# Nanobody variants against a DUF2147 domain-containing protein

The target was a DUF2147 domain-containing protein from Hyphomicrobiales.

Target sequence: MRVASATLVAVGILSSGGAWASPEKMTGTWSRGDGLAAVRINKCGAAICAVNTWVKDPSNGEKVGDRLVMNVSPKEDGKLSGTAFDPQRNLTYRIDISVADQSMKTRGCVLGGLLCKSVGWTKQ

Starting nanobody, numbered sequentially along the chain: QGQLVESGGGLVQPGGSLRLSCADAGDIFGDSLLAWYRQAPGKERELVARISAERITDYADFVKGRFTISRDNAKSTLYLQMNSLKPEDTAMYYCARYEMGENPDESYEYWGQGTRVTVSA

Structure prediction before any mutation:
């Protein structure tokens, strides 16, 4: 009678989510390498959200409370890749992330990957 | 300074070759998208080739097979190897660098002064 149930668990195996240790390293508060902003990164549903906690000069359009919604997954080289959605600008772009315990590098790309920008981050 | 500077232009016979170089005295190409453009007298500037930071290349139809774009990020130098030159290639050749701004929908472009290529008939 229990067939579908087997549902198993097979499914449970996919909890290989634990094998995605990379996203958890992103959690925390990070200073941007240009010295002009900081963000706090947490899970937000199935995504990862970064929220500005400090901005040196808000007159340039970046404000405390600005949010970036990232949908990323691990890749073969241990990096994270996927999309970043900027709701303030209604803009989605490709993002690649390398994260270690105290440092992170993010790379955002537009124009089908032809134009990119890399940004370094240091954990607070 | 911090300006793109082209070199390597000159006078060449049809069928000849030239190698153009573009350097930025004050900066590193890094993540920039780099390109060569050309402008013949009385015509609009047109793309010749572009190369991404990951070295993905894109060539205008008229130059495929004859020209090769490359970049050396360690030397902050962009190159254009031009072979099998034709009189129609006579133009001022410009180096361009594109950088993403702090927001992905913003970009900055930088241009050199150009180097002249003349292919004598």
């Amino acid at each position: 009678m229990r067939v579908a149930s087997a549902t198993l668990v097979a499914v449970g195996i996919l909890s290989s989510g634990g094998a995605w240790a990379s996203p958890e390293k992103m959690t925390g508060t990070w200073s941007r390498g240009d010295g002009l902003a900081a963000v706090r990164i947490n899970k937000c549903g199935a995504a990862i959200c970064a929220v500005n906690t400090w901005v040196k000069d808000p007159s340039n359009g970046e404000k405390v409370g600005d949010r970036l919604v990232m949908n990323v997954s691990p890749k073969e080289d241990g990096k994270l890749s996927g999309t970043a959605f900027d709701p303030q600008r209604n803009l989605t772009y490709r993002i690649d992330i390398s994260v270690a315990d105290q440092s992170m590098k993010t790379r955002g790309c537009v124009l089908g990957g032809l134009l990119c920008k890399s940004v370094g981050w240091t954990k607070q | 300074q911090g300006q793109l500077v082209e070199s390597g232009g000159g006078l060449v016979q049809p069928g000849g070759s030239l190698r153009l170089s573009c350097a930025d005295a004050g900066d590193i190409f890094g993540d920039s998208l780099l390109a060569w453009y050309r402008q013949a007298p009385g015509k609009e500037r047109e793309l010749v080739a572009r190369i991404s930071a990951e070295r993905i290349t894109d060539y205008a139809d008229f130059v495929k097979g004859r020209f090769t774009i490359s970049r050396d990020n360690a030397k902050s130098t962009l190159y254009l190897q031009m072979n099998s030159l034709k009189p129609e290639d006579t133009a001022m050749y410009y180096c361009a660098r594109y950088e993403m701004g702090e927001n992905p929908d913003e970009s900055y472009e930088y241009w050199g002064q150009g180097t002249r290529v003349t292919v004598s008939a």

All structures and binding effects described here were predicted, and none was measured.

## 1. A to E at position 53

The first design changed A to E at position 53 in CDR2, where alanine only grazed target R107. It matched the starting nanobody in predicted binding, so the start remained the current lead. E53 formed a salt bridge with R107, and binder E54 settled against the same arginine. Since binder D31 and E54 already paired with R107, another acid probably had little to add.

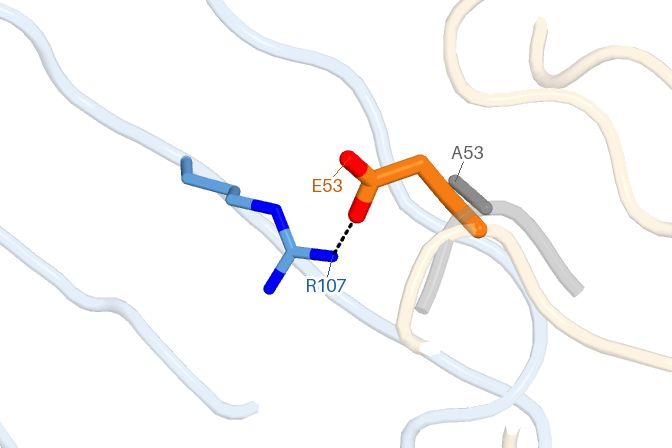
A to E at position 53 beside target R107, with the old side chain gray, the new one orange and target residues blue. These views use one predicted model apiece and draw its polar contacts as dashes; the text follows the consensus of the predictions, so the two can differ.

## 2. D to Y at position 31

D31 in CDR1 formed a salt bridge with target R107, lay against C116 and K117, and hydrogen-bonded to S118, including its backbone. The variant with D to Y at position 31 lost much of its predicted affinity. It had no reliable modelled pose, but tyrosine presumably could not replace the charge and hydrogen-bond geometry of the carboxylate.

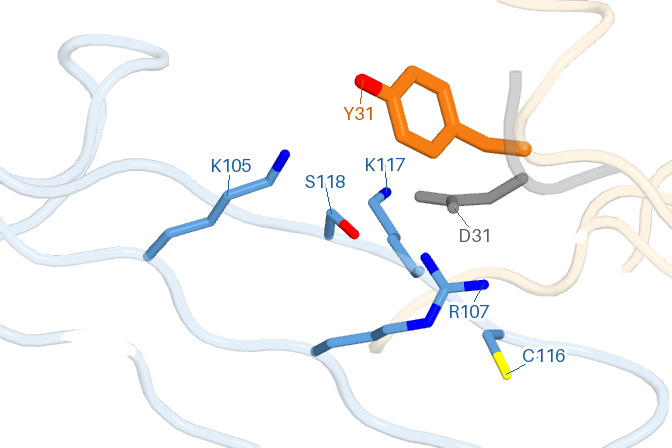
D to Y at position 31, overlaid on the earlier pose, with target R107, C116, K117 and S118.

## 3. E to T at position 99 and M to L at position 100

In CDR3, E99 brushed target L115, while M100 rested on target C109, V110, L115, C116 and K117. Once E to T at position 99 and M to L at position 100 were made, predicted binding was preserved, and the lead was unchanged. T99 still brushed L115, and L100 kept the methionine's partners except C109. The backbone of binder G101 gained a hydrogen bond to target K117, and binder D105 a salt bridge to target R89, without evident net benefit.

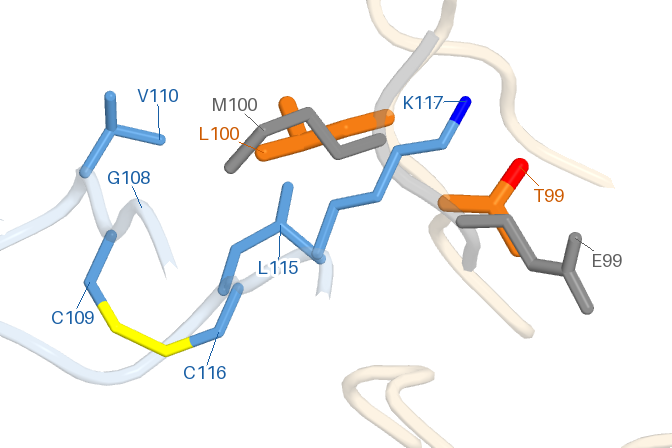
E to T at position 99 and M to L at position 100, with target G108 to V110 and L115 to K117.

## 4. R to F at position 50 and N to D at position 103

This design combined R to F at position 50, in slight contact with target L114, and N to D at position 103, which leaned on and hydrogen-bonded to target R89. Predicted affinity fell sharply. The complex could not be modelled with confidence, and the loss could not be assigned to either mutation.

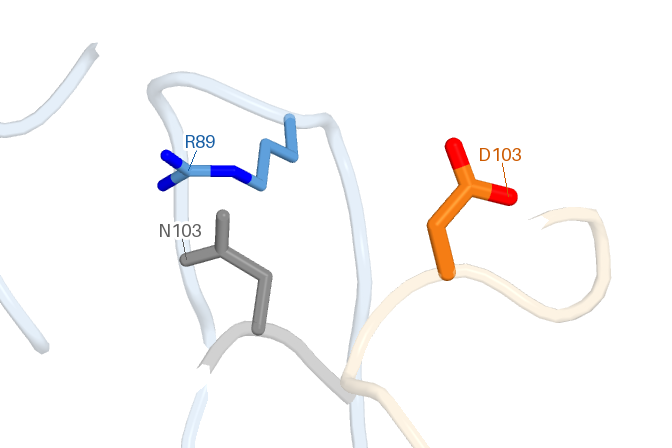
N to D at position 103, overlaid on the earlier pose, with target R89.

## 5. R to W at position 50

The CDR2 arginine at the edge of target L114 was next changed alone. With R to W at position 50, the binder was expected to bind less avidly than the current lead. No dependable pose emerged. Both designs with an aromatic residue here fared worse, suggesting that a rigid ring fitted less easily than flexible arginine.

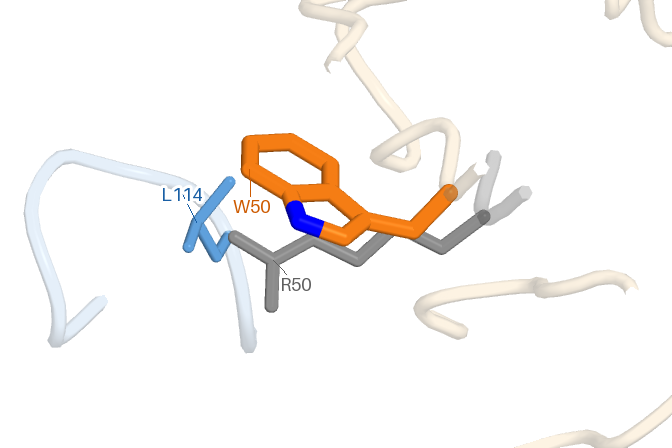
R to W at position 50 beside target L114.

## 6. L to Y at position 33 and I to L at position 56

Binder L33 in CDR1 and I56 in CDR2 both pressed against target L114. Here L to Y at position 33, together with I to L at position 56, greatly lowered predicted binding. The binder's placement was uncertain. Either the larger polar ring or the shifted branch point may have spoiled the hydrophobic fit around L114.

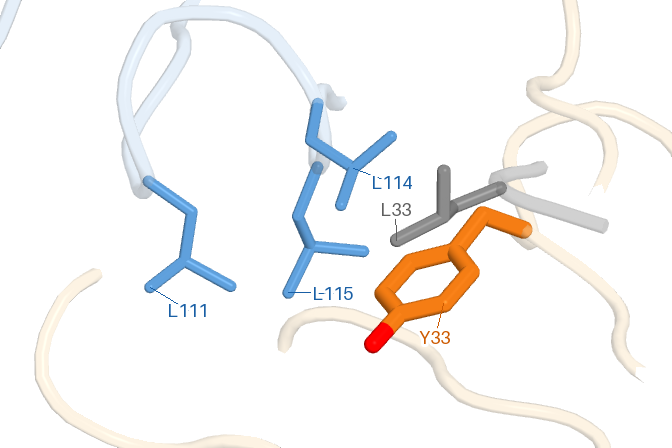
L to Y at position 33, with target L111, L114 and L115.

## 7. E to W at positions 54 and 99

Binder E54 formed a salt bridge with target R107, whereas E99 made only glancing contact with target L115. The design carrying E to W at positions 54 and 99 fell far short of the current lead in predicted binding. No trustworthy pose was obtained. Loss of the salt bridge and the bulk of either tryptophan were all plausible causes.

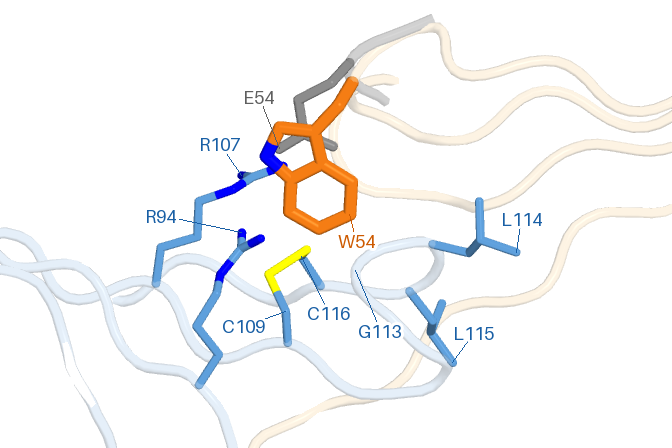
E to W at position 54, overlaid on the earlier pose, with target residues including R107, C109 and G113 to C116.

## 8. D to E at position 31 and D to S at position 105

Binder D31 engaged target R107 and C116 to S118, and D105 in CDR3 lay on target L91. The variant with D to E at position 31 and D to S at position 105 gained predicted affinity and became the current lead. E31 kept the salt bridge and hydrogen bonds while fitting against K117 and S118, and S105 rested on target R89. Glutamate's longer reach or the removal of an acid near target D86 may have helped, but neither mutation was tested alone.

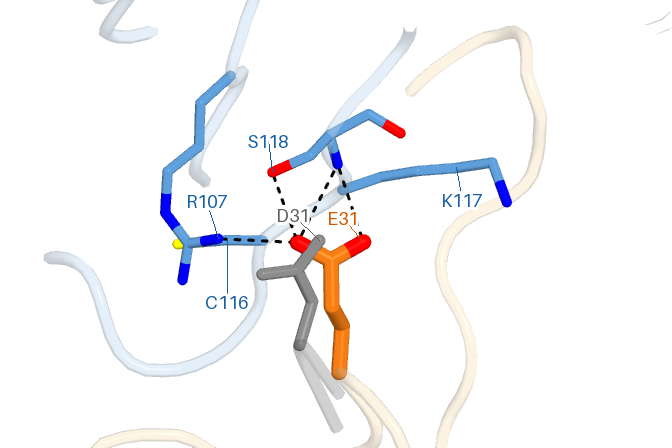
D to E at position 31, with target R107, C116, K117 and S118.

## 9. M to L at position 100

In the new lead, M100 contacted target G108 to V110 and L115 to K117. Once M to L at position 100 was made, the modelled interaction was greatly strengthened, and this design took the lead. L100 sat on V110 and L115 to K117. Elsewhere, binder E102 met target D34, binder S105 hydrogen-bonded to target D86, and binder E106 formed a salt bridge with target R89, against which binder N103 no longer packed.

Leucine may have seated CDR3 more favorably. The same mutation had brought no gain in design 3, so its benefit apparently depended on the residues at positions 31 and 105, or had been masked by T99.

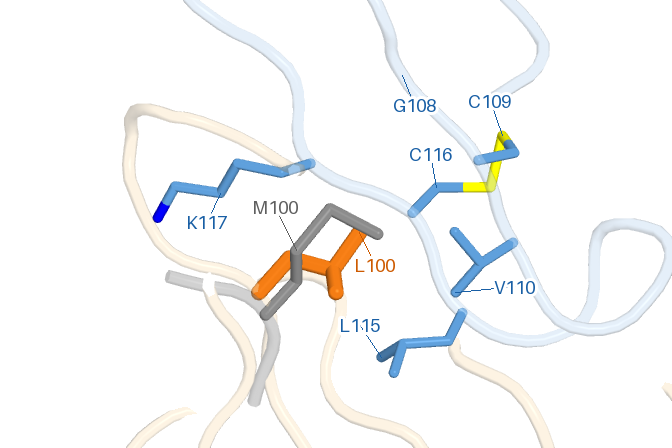
M to L at position 100, with target G108 to V110 and L115 to K117.

## 10. E to D at position 106

The mutation E to D at position 106 shortened the acid paired with target R89. Predicted affinity went up, and the mutation was carried forward. D106 made the same salt bridge, so the contacts did not explain the gain, although a shorter side chain may lose less freedom on binding.

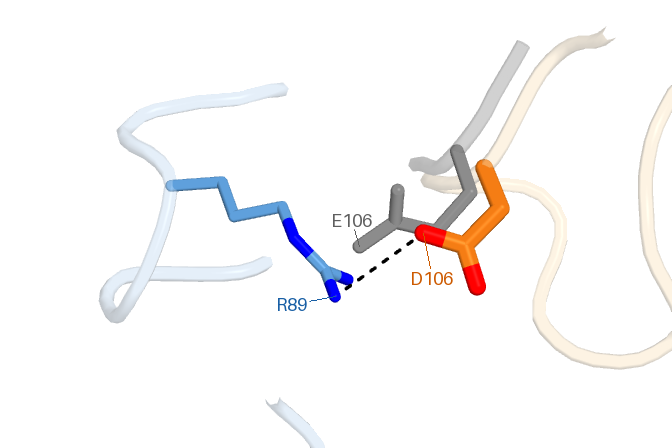
E to D at position 106 beside target R89.

## 11. L to F at position 100

Binder L100 nestled against target V110, L115, C116 and K117. With L to F at position 100, the binder was expected to bind far less avidly than the current lead. It could not be placed reliably. Phenylalanine is also hydrophobic, so its broad, rigid ring was probably the difficulty at a site that accepted methionine and leucine.

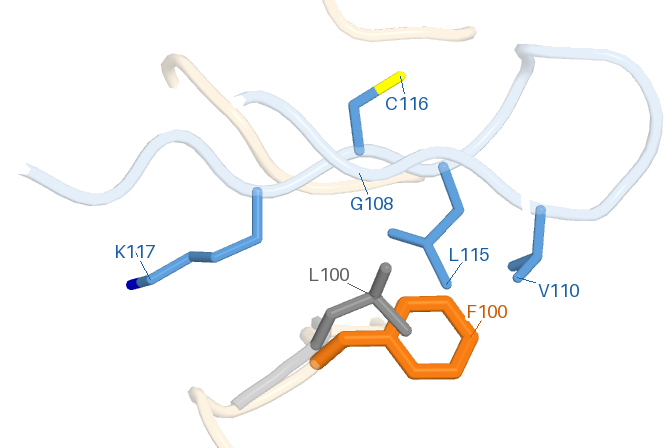
L to F at position 100, overlaid on the earlier pose, with target G108, V110 and L115 to K117.

## 12. P to M at position 104

P104 in CDR3 lay against target Y93 and G108. Here P to M at position 104 lowered predicted binding. M104 kept those contacts and reached target K117, against which binder E102 also packed, but binder D106 lost its salt bridge to target R89. Proline's rigidity may have held the loop in a shape that supported that pairing.

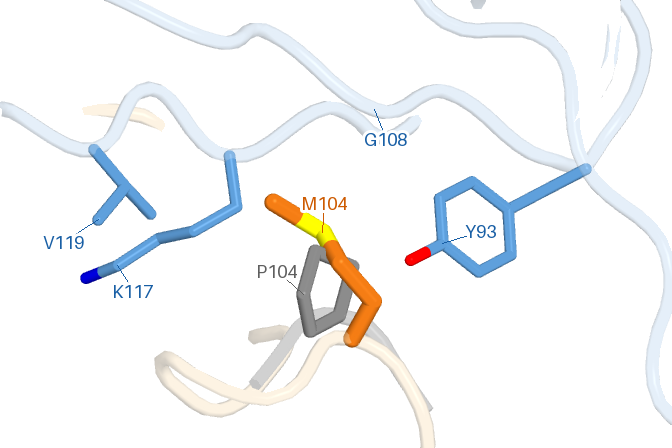
P to M at position 104, with target Y93, G108, K117 and V119.

## 13. S to V at position 52

S52 in CDR2 sat against target L114. The design carrying S to V at position 52 was predicted to underperform the current lead by a wide margin. Its pose was unresolved. Although valine might seem a natural partner for leucine, there may have been no room for its branch, or the serine hydroxyl may have supported the loop.

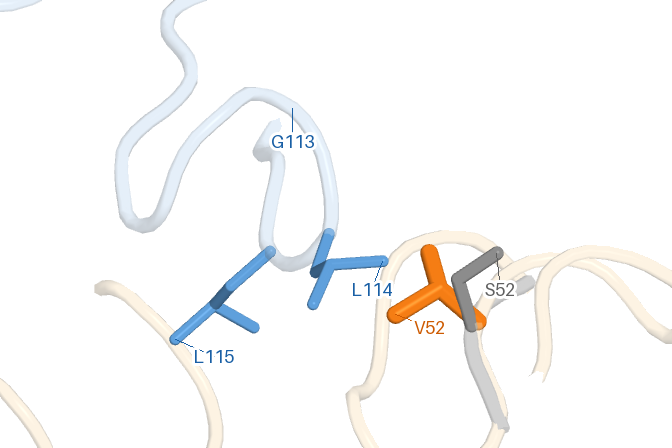
S to V at position 52, overlaid on the earlier pose, with target G113, L114 and L115.

## 14. E to Y at position 102 and N to S at position 103

Binder E102 formed a salt bridge with target K117 and touched R32 and the like-charged D34, while binder N103 skimmed target R32, E62, D86 and R89. The variant with E to Y at position 102 and N to S at position 103 suffered a large loss of predicted affinity. Y102 lay on target R32, D34, K117 and V119, and S103 only grazed D86. Losing the salt bridge may have outweighed any relief of repulsion, although position 103 could also have contributed.

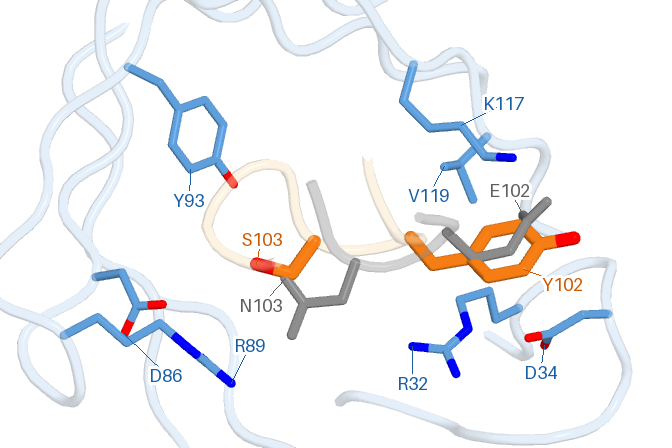
E to Y at position 102 and N to S at position 103, with target residues including R32, D34, D86, K117 and V119.

## 15. S to T at position 105

Binder S105 hydrogen-bonded to target D86 and rested on R89. Once S to T at position 105 was made, the modelled interaction was severely undermined. Yet T105 hydrogen-bonded to both D86 and R89 and pressed on target D86, L91 and Y93. These contacts did not account for the loss, though the added methyl group may have crowded the site.

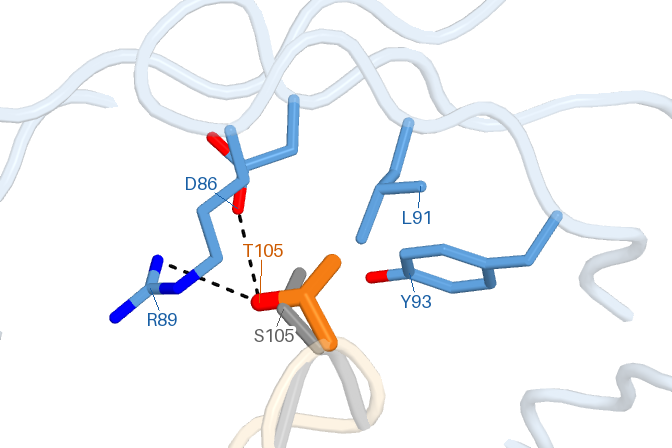
S to T at position 105, with target D86, R89, L91 and Y93.

## 16. L to E at position 100

The mutation L to E at position 100 replaced the side chain lying on target V110 and L115 to K117. Predicted affinity dropped steeply. The binder adopted a different pose, in which E100 had no consistent target partner. Burying a charge on that largely nonpolar patch was probably too costly.

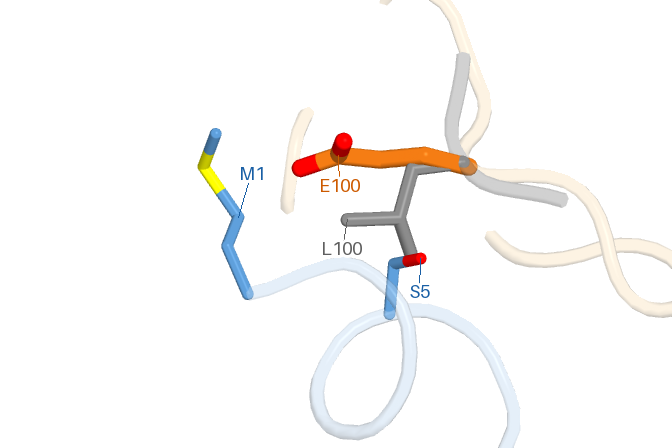
L to E at position 100, with the earlier binder overlaid on the new pose, and target M1 and S5.

## 17. S to L at position 105

This design returned to the serine that hydrogen-bonded to target D86 and touched R89. With S to L at position 105, the binder was expected to bind much less avidly. L105 contacted target D86, R89, L91 and Y93 but lacked the hydrogen bond. Binder E102 traded its salt bridge with target K117 for simple packing, left R32 and hydrogen-bonded to the D34 backbone. Together with the threonine result, this suggested that position 105 needed a very small polar side chain.

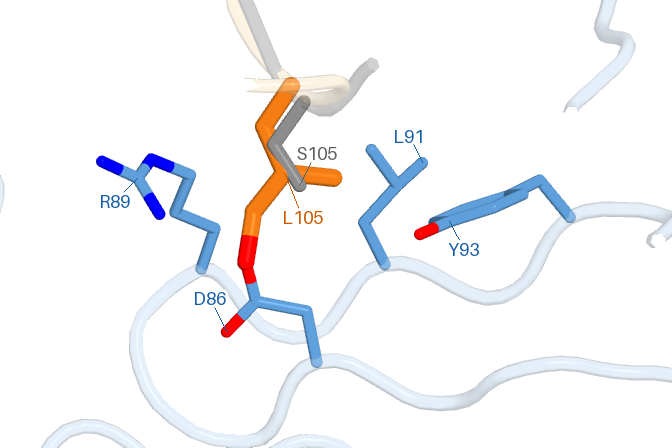
S to L at position 105, with target D86, R89, L91 and Y93.

## 18. E to R at position 54 and D to S at position 106

Binder E54 and D106 formed salt bridges with target R107 and R89, respectively. Here E to R at position 54, combined with D to S at position 106, greatly lowered predicted binding. R54 put a positive charge near R107, and S106 made no lasting target contact. The lost charge pairs and new repulsion were likely causes, but their shares could not be separated.

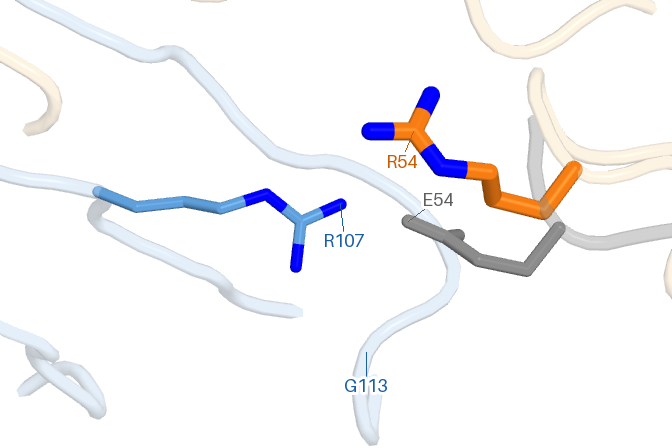
E to R at position 54, with target R107 and G113.

## The preferred design and what the target favored

Design 10 was the best overall, with a confidently modelled interface and far better predicted binding than the start. It carried D to E at position 31, M to L at position 100, D to S at position 105 and E to D at position 106.

Final sequence: QGQLVESGGGLVQPGGSLRLSCADAGDIFGESLLAWYRQAPGKERELVARISAERITDYADFVKGRFTISRDNAKSTLYLQMNSLKPEDTAMYYCARYELGENPSDSYEYWGQGTRVTVSA

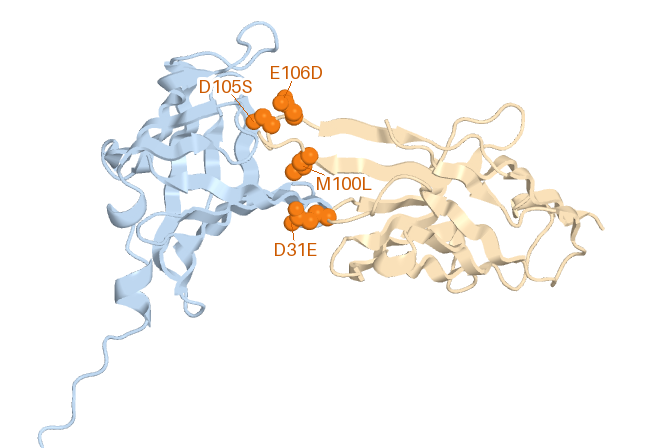
The final complex, with the target pale blue, the binder pale orange and side chains that differ from the start as orange spheres.

The predictions favored a closely fitted hydrophobic center. Leucine served best at binder position 100, against target V110 and L115 to K117, while binder L33, R50, S52 and I56 gathered around target L114. Around this center they favored acids facing the target's basic residues: binder E31 and E54 at R107, E102 at K117, and the short D106 at R89. E31 also hydrogen-bonded to target S118. In CDR3, they preferred proline at position 104, against target Y93 and G108, and serine at position 105, hydrogen-bonded to target D86.

The predictions disfavored a ring or an acid at position 100, tryptophan at 50, valine at 52, methionine at 104, and threonine or leucine at 105. Every design that replaced a salt-bridging acid of the lead with a neutral or basic residue also fared far worse. Overall, they rewarded matched charge and side-chain size more than additional contact.